# Refining a minibinder against a phage tail tube assembly chaperone

The target is a phage tail tube assembly chaperone from Pediococcus pentosaceus.

Target sequence: MAVKINAKILGINKPIEVKESNRNLKLAMKLQIKFAENSEIDSDDAMESITGLLEIEEATTEFISTVLRLNEKQQEELEDLDQEETGDLLQEVLSKLLHLDEAEDEDNGEPVKK

Starting binder sequence: SSFIRAALAFAWFLLMQGRPREAEELLAAALRIMESEDEDDEEAVEELREFARRYSDEDIDRLYEQATEEERPYIRKFRALKRSLQ

Modelled complex:
């Protein structure tokens, strides 16, 4: 089973088909673990805060590059994005891999509201 | 399986709420399930079930009502997870 991911921000006009493999899900899980670990760091030390931010940025770009199978030129485009653009792309990748689109949500168990 | 995607979704929500320890615990249980051999690891599935029991249906409804529109899909995935673990 595959999902289609919008990567037009990287200059890729056709949606990228990505397998919903255990490999890709493990990559998403490992990225989330790094985010959690970084959130637990005491940030009083400026160098420690900067190091943590760099680790998150590197993990994020590596995750996106690996899942989308970006070539060297596309990876360079990814590294040229600003933080907001990178976050938007990460959200697109995660939302598709985790099936967060509205059509699936409408099919599954909406609460009865009173 | 669907357990994994739902767990990852709720873990991301927990991270957005500043609850990284709960997110790590959930991710550890999900990772153990993913790394099981050809059969489900009953211990890992039970850990996930115990984690889900910490959140009553009322707790989930409260989280949902307080969540932003962007956060609500993650909570709906967790509600589905609880139902499937039953």
């Amino acid at each position: 089973m595959a999902v289609k991911i919008n990567a037009k921000i990287l200059g890729i006009n056709k949606p990228i088909e990505v397998k919903e493999s255990n490999r890709n899900l493990k990559l998403a899980m490992k990225l989330q673990i790094k985010f959690a670990e970084n959130s637990e760091i005491d940030s009083d030390d400026a160098m420690e805060s900067i190091t943590g931010l760099l680790e998150i940025e590197e993990a994020t770009t590596e995750f996106i590059s690996t899942v989308l199978r970006l070539n060297e030129k596309q990876q360079e485009e990814l590294e040229d994005l600003d933080q907001e653009e990178t976050g938007d792309l990460l959200q697109e990748v995660l939302s598709k891999l985790l099936h967060l689109d509205e059509a699936e949500d409408e099919d599954n168990g909406e609460p009865v509201k009173k | 399986s669907s357990f994994i995607r739902a767990a990852l979704a709720f873990a991301w929500f927990l991270l957005m709420q500043g609850r990284p320890r709960e997110a790590e615990e959930l991710l550890a249980a999900a990772l153990r399930i993913m790394e099981s051999e050809d059969e489900d690891d009953e211990e890992a599935v039970e850990e996930l079930r115990e984690f889900a029991r910490r959140y009553s249906d009322e707790d989930i409804d409260r989280l949902y009502e307080q969540a932003t529109e962007e956060e609500r899909p993650y909570i709906r995935k967790f509600r589905a997870l609880k139902r499937s673990l039953q």

All structures and effects on binding here are computed predictions, presumably reasonable but not measured.

## Trial 1: R5Y+L8R

In the binder's first helix, Arg5 formed a salt bridge with the target's Glu20 and lay against Leu25, Leu98 and His99. Leu8 touched the target's Met29, Gln32 and Leu98. Applied to the starting design, R5Y+L8R strongly disfavored predicted binding. No reliable complex emerged. Losing the salt bridge or pushing a charge into a hydrophobic patch could each explain this.

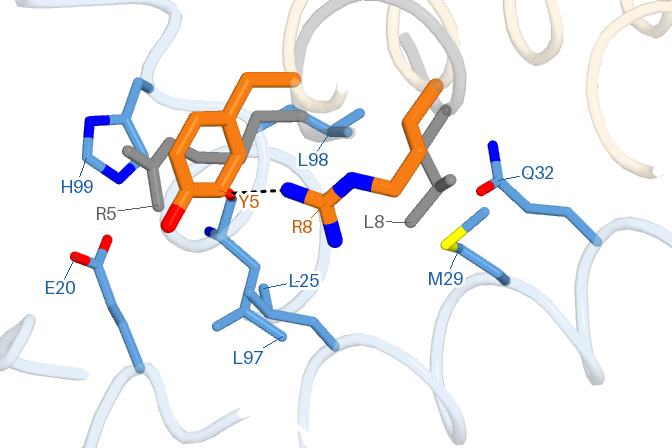
R5Y+L8R near target Glu20, Met29 and Leu98, with old side chains gray, new ones orange and target residues blue. In every panel, a dashed line is a polar contact in that particular model; the description keeps to bonds found in a majority of the models.

## Trial 2: R21K+R83Q

Binder Arg21, in helix 2, grazed the target's Glu40, while Arg83, in helix 5, grazed Gly109. With R21K+R83Q, the modelled complex held together about as before. Lys21 rested against Glu40, preserving the positive charge, and Gln83 made no lasting contact. Neither change was kept.

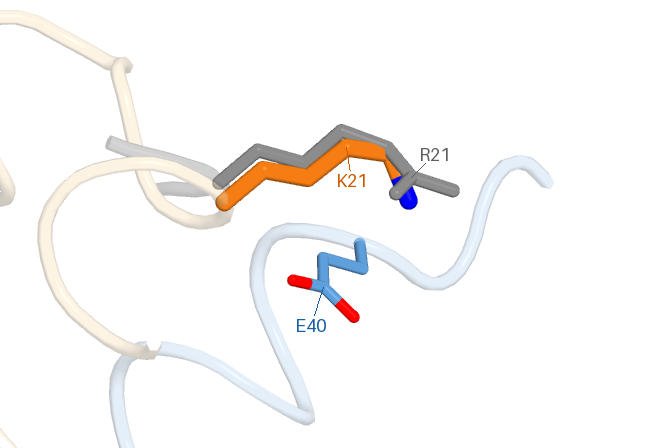
R21K beside target Glu40.

## Trial 3: L27F+M34S

Along binder helix 2, Leu27 touched the target's Gln32 and Ile33, and Met34 touched Lys26 and Met29. The binder was changed by L27F+M34S, and a large predicted impairment followed. The binder had no dependable placement. Serine may have been too short to replace methionine's packing, though the rigid phenylalanine ring could also have interfered.

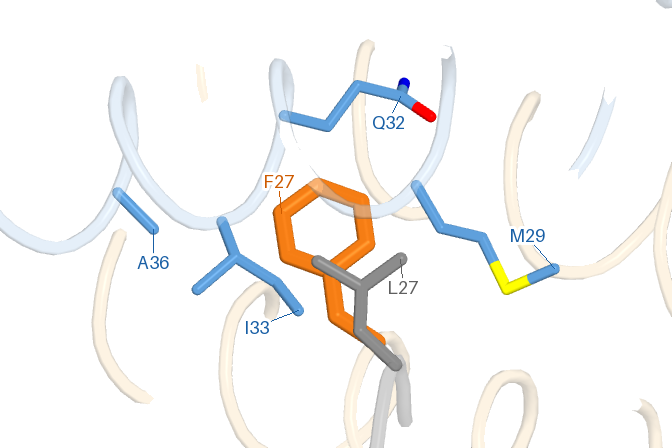
L27F with target Met29, Gln32, Ile33 and Ala36.

## Trial 4: R5G+A9S

These changes replaced the binder's salt-bridging Arg5 and nearby Ala9, which brushed the target's Leu98 and Leu100. Following R5G+A9S, the target was predicted to be bound far worse than by the starting design. Ser9 kept alanine's faint contacts, but Gly5 only skimmed Leu98. The missing arginine was the likelier cause, and glycine also tends to loosen helices.

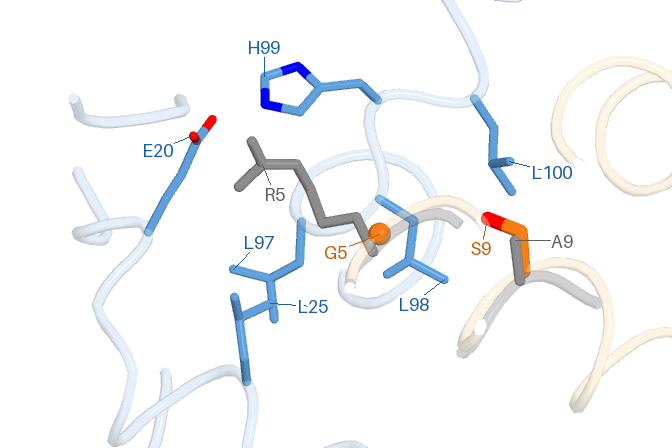
R5G+A9S with target Glu20, Leu98, His99 and Leu100.

## Trial 5: L15I+A80R

Leu15, in binder helix 1, sat against the target's Gln32, Phe35 and Ala36. Ala80, in helix 5, had no consistent partner. Applied to the starting design, L15I+A80R favored predicted binding, and this became the best design so far. Ile15 kept the same partners, while Arg80 just reached the target's Asp107. A subtly better fit or attraction to the target's acidic tail may have helped.

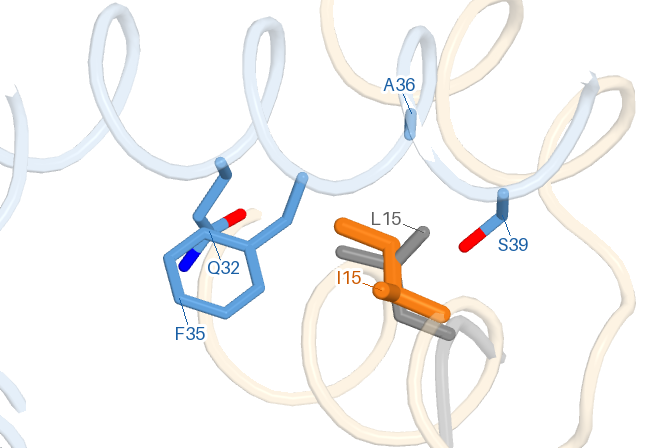
L15I against target Gln32, Phe35 and Ala36.

## Trial 6: I15P+R76K

Binder Ile15 occupied the patch around the target's Phe35, and Arg76, in helix 5, formed a salt bridge with the target's Asp105. Owing to I15P+R76K, the computed complex weakened drastically. No convincing arrangement remained. Lysine preserves charge, so suspicion fell on proline, which cannot donate the backbone hydrogen bond a helix needs.

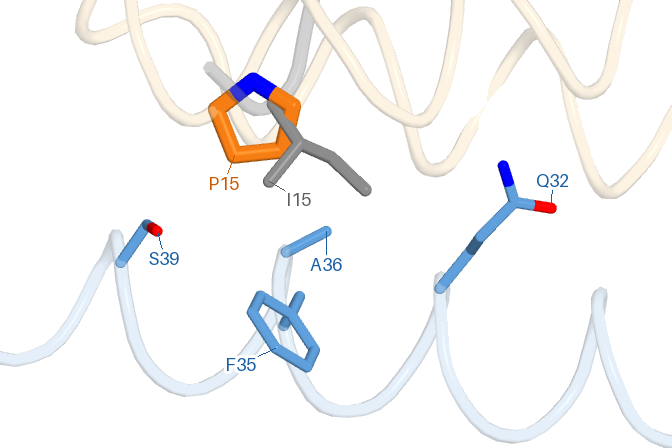
I15P with target Gln32, Phe35 and Ala36.

## Trial 7: E24Y+L31W

In binder helix 2, Glu24 touched the target's Ala36 near the like-charged Glu40, and Leu31 touched Met29. The binder was changed by E24Y+L31W, with no net effect on predicted binding. Tyr24 lay against the target's Ala36, Glu37 and Glu40 and hydrogen-bonded to the Glu37 backbone. Trp31 spanned Lys26, Met29 and Lys30. Both rings apparently fitted, but broader contact brought no gain, and neither was kept.

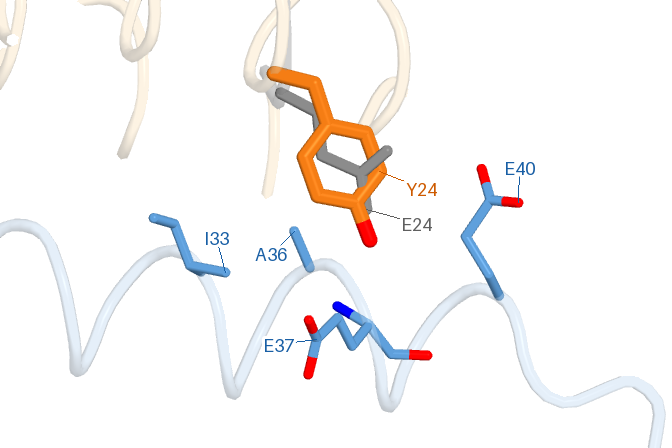
E24Y with target Ala36, Glu37 and Glu40.

## Trial 8: L27R+L31I

Binder Leu27 contacted the target's Gln32 and Ile33, with Leu31 a turn away on Met29. Following L27R+L31I, the target was expected to be bound about as well as by the best design so far. Arg27 hydrogen-bonded to Gln32 and still touched Ile33, while Ile31 stayed on Met29. Arginine's long aliphatic stem probably stood in for leucine. The pair was set aside.

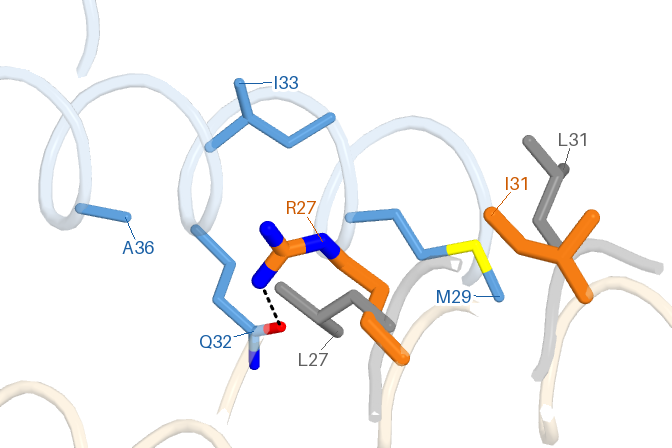
L27R+L31I with target Met29, Gln32 and Ile33.

## Trial 9: R5A+L27Y

Binder Arg5 paired with the target's Glu20 and by now also hydrogen-bonded to the Leu97 backbone. Leu27 lay on the target's Gln32 and Ile33. Applied to the best design so far, R5A+L27Y heavily disfavored predicted binding. Ala5 touched only Leu98, whereas Tyr27 added Met29 and a hydrogen bond to Gln32. Arginine's loss again looked costly, although both aromatics tried at 27 also appeared in much poorer designs.

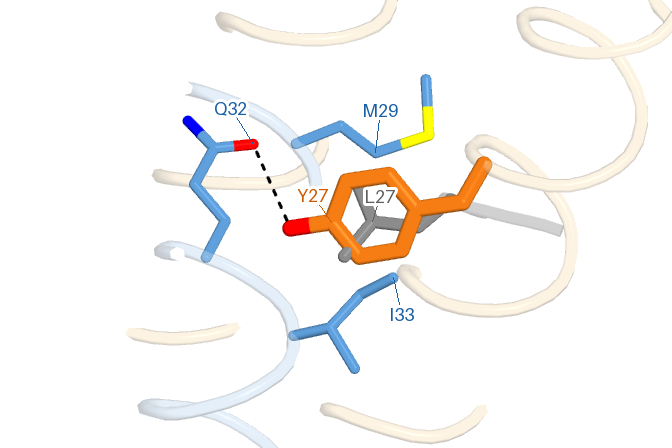
L27Y with target Met29, Gln32 and Ile33.

## Trial 10: A11Y+W12M

In binder helix 1, Ala11 lightly touched the target's Gln32, while Trp12 nestled among Gln32, Phe35, Leu90 and Leu94. Owing to A11Y+W12M, the predicted complex weakened severely. The binder found no trustworthy position. Methionine probably could not replace the broad indole ring, and tyrosine may have crowded the space that alanine left.

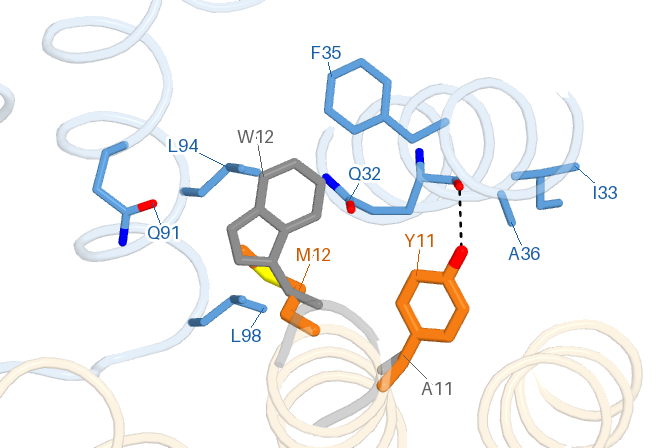
A11Y+W12M with target Gln32, Phe35 and Leu94.

## Trial 11: R21E+K77H

Binder Arg21 brushed the target's Glu40, and Lys77, in helix 5, lay along His99 and Leu100. The binder was changed by R21E+K77H, and predicted binding was impaired. Glu21 put a negative charge against Glu40. His77 hydrogen-bonded to the target backbone at Leu98 and His99 and touched Leu100 and Ala103. Charge repulsion, or losing lysine's charge near the acidic tail, may have outweighed those bonds.

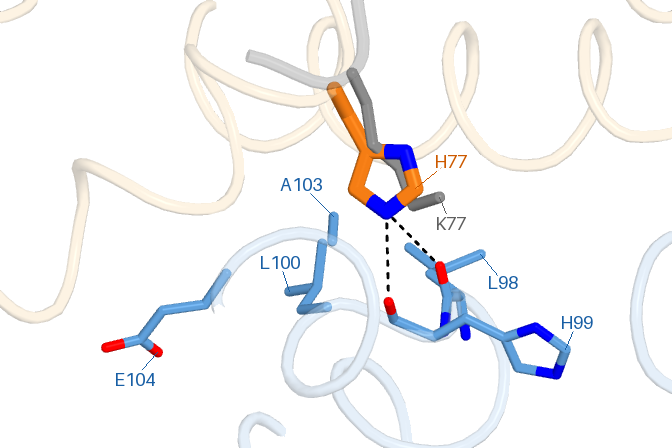
K77H with target Leu98, His99, Leu100 and Ala103.

## Trial 12: M34Q+K77R

Binder Met34 rested on the target's Lys26, and Lys77 on His99 and Leu100. Following M34Q+K77R, the target was predicted to be bound much worse than by the best design so far. Gln34 kept Lys26 and hydrogen-bonded to the target's Asn22. Arg77 bonded to the Leu98 backbone but gave up lysine's packing. The new hydrogen bonds seemed a poor exchange for nonpolar contact, though either change could have been responsible.

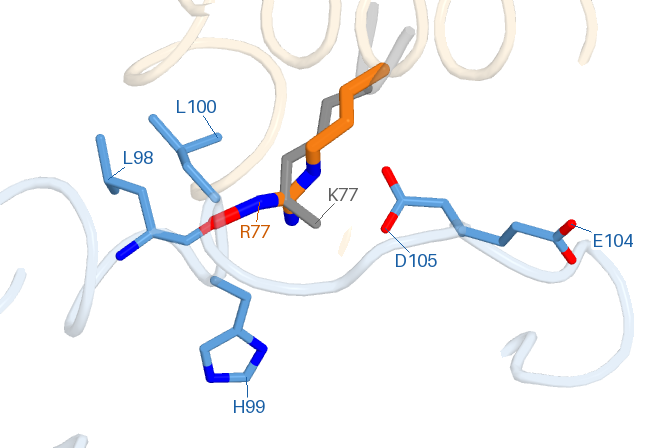
K77R with target Leu98, His99 and Leu100.

## Trial 13: L31Y+Y74K

Binder Leu31 touched the target's Met29. Tyr74, in helix 5, hydrogen-bonded to the target's Gln91 and leaned on Leu100. Applied to the best design so far, L31Y+Y74K favored predicted binding, and both changes were carried forward. Tyr31 stayed on Met29, and Lys74 kept only Leu100. Binder Trp12 traded packing on Gln32 and Phe35 for Gln91, Leu100 and a backbone-mediated hydrogen bond with Gln32. Removing the ring at 74 may have let tryptophan settle differently, but neither change was tested alone.

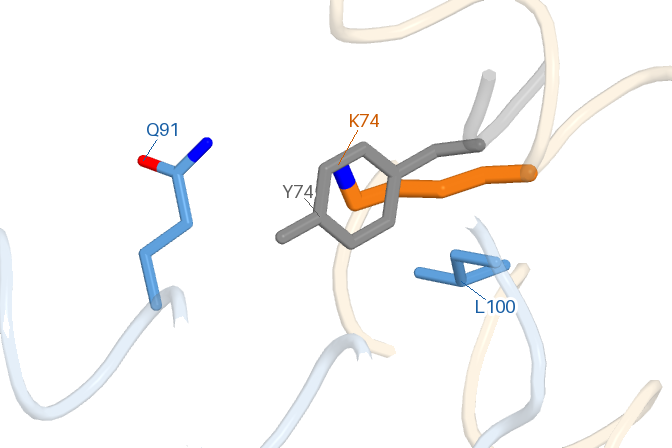
Y74K with target Gln91 and Leu100.

## Trial 14: A11L+I15W

Binder Ala11 skimmed the target's Gln32, and Ile15 fitted against Gln32, Phe35 and Ala36. Owing to A11L+I15W, the modelled complex weakened greatly. Leu11 pressed on Gln32, but Trp15 retained only Phe35. Binder Pro20 and Glu24 lost Ala36, and Leu27 lost Gln32, suggesting that the added bulk propped helix 2 away from the target.

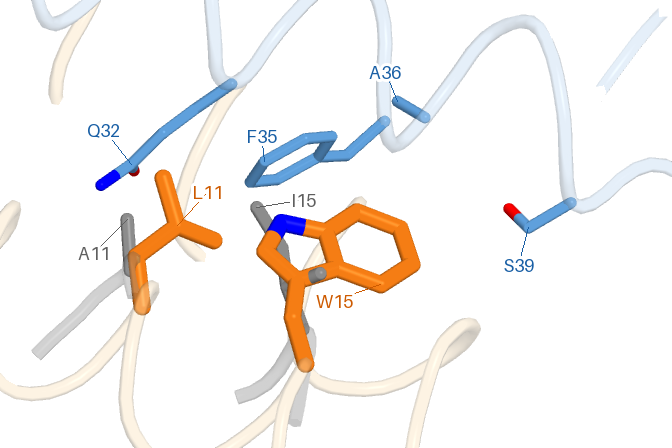
A11L+I15W with target Gln32, Phe35 and Ala36.

## Trial 15: L8W+E70N

Binder Leu8 sat between the target's Met29 and Leu98, while Glu70, in a binder loop, hydrogen-bonded to the target's Gln91. The binder was changed by L8W+E70N, and predicted binding suffered badly. Trp8 spread onto the target's Leu25, Ala28, Leu94 and Leu97, and Asn70 lost its hold on Gln91. Binder Trp12 left Leu100, and Lys77 left His99. The large ring may have displaced its neighbors, with the lost hydrogen bond perhaps adding to the cost.

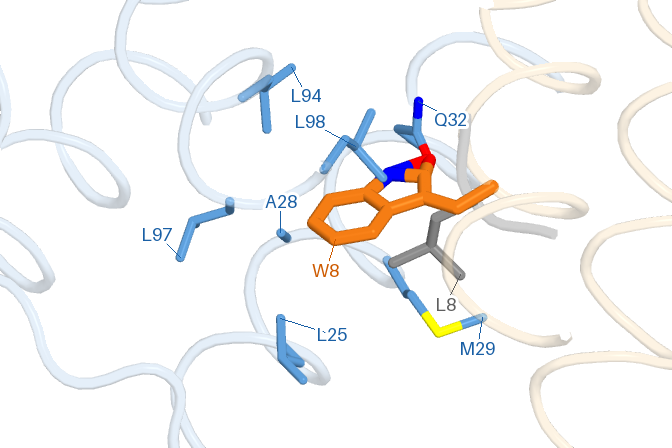
L8W among target Leu25, Met29, Leu94 and Leu98.

## Trial 16: E24F+M34E

Binder Glu24 touched the target's Ala36 near Glu40, and Met34 covered Lys26 and Met29. Following E24F+M34E, the target was expected to be bound worse than by the best design so far. Phe24 shifted onto the target's Ile33 and Glu37, while Glu34 kept methionine's partners without forming a salt bridge to Lys26. Since an aromatic at 24 had been tolerated earlier, putting a charge against Met29 seemed the likelier problem.

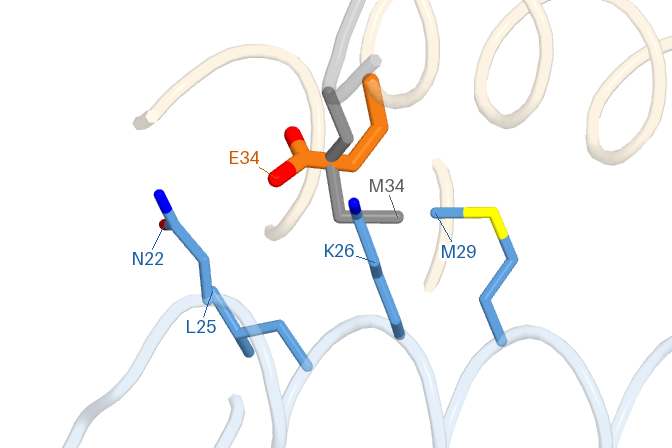
M34E with target Lys26 and Met29.

## Trial 17: M16V+K74I

Met16, in binder helix 1, grazed the target's Phe35, and Lys74 rested on Leu100. Applied to the best design so far, M16V+K74I disfavored predicted binding. Val16 had no regular contact, and Ile74 stayed on Leu100. Binder Trp12 moved from Gln91 and Leu100 back to Gln32 and Phe35. This reversed the shift from trial 13, hinting that position 74 influenced how tryptophan sat.

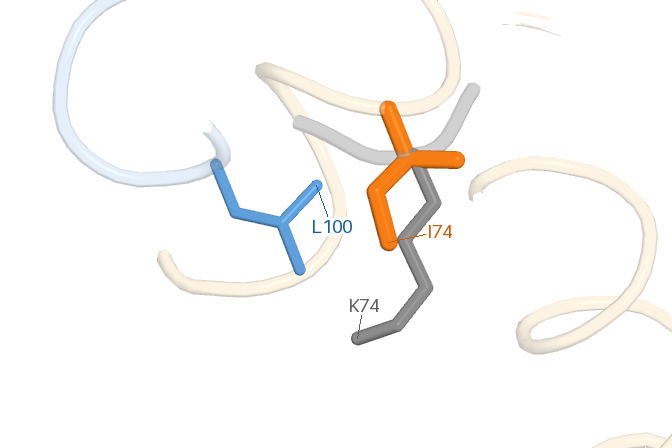
K74I beside target Leu100.

## Trial 18: L8V+M16Q

Binder Leu8 touched the target's Met29 and Leu98 and shared a backbone-mediated hydrogen bond with Gln32. Met16 brushed Phe35. With L8V+M16Q, the computed complex remained about as stable as before, and neither change was kept. Val8 retained the hydrophobic partners without the hydrogen bond, and Gln16 made no persistent contact. A smaller aliphatic residue apparently sufficed at 8, and methionine's touch on Phe35 seemed dispensable.

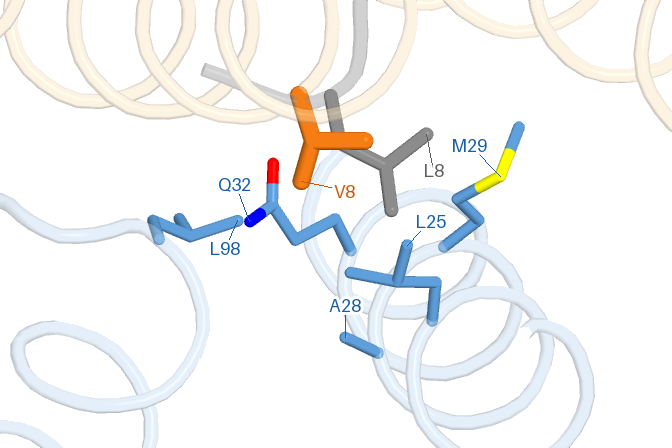
L8V with target Met29, Gln32 and Leu98.

## The best design and what the target favors

The best design came from trial 13 and carried L15I+L31Y+Y74K+A80R. It was predicted to bind far better than the starting design, with a confidently modelled interface.

Final binder sequence: SSFIRAALAFAWFLIMQGRPREAEELLAAAYRIMESEDEDDEEAVEELREFARRYSDEDIDRLYEQATEEERPKIRKFRRLKRSLQ

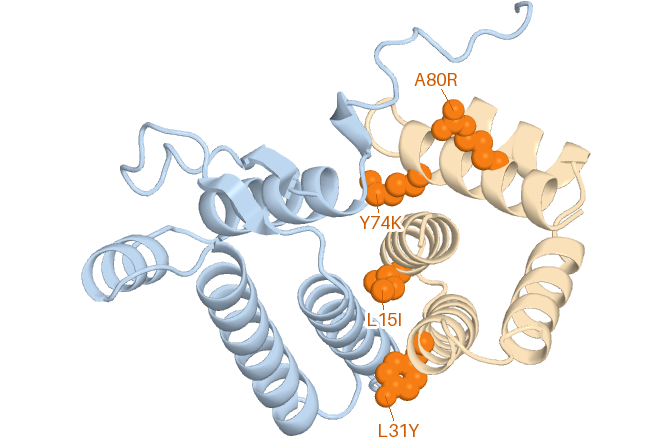
The whole final complex, with the target pale blue, the binder pale orange and side chains that differ from the start as orange spheres.

Because changes came in pairs, preferences at single positions are inferences. In binder helix 1, the predictions favored Arg5 for the target's Glu20 and Leu97 backbone, a modest aliphatic residue at 8 for Met29 and Leu98, and Trp12 against Gln91, Leu94 and Leu100. They also favored a small residue at 11 and a leucine-sized one, here isoleucine, at 15.

Binder helix 2 covered the target's Lys26 to Glu40. The predictions favored methionine at 34 and a flexible side chain at 27, while 31 accepted aliphatic and aromatic residues. In helix 5, they favored lysines at 74 and 77 against the target's Leu100, and Arg80, which ended up in a salt bridge with Glu106.

The predictions argued against replacing binder Arg5 or Trp12, adding bulk at 8, 11 or 15, and placing proline in helix 1. Polar replacements at 34 and a negative charge at 21 also accompanied poorer designs. Overall, they favored snug hydrophobic packing bordered by positive charge over simply enlarging the contact surface.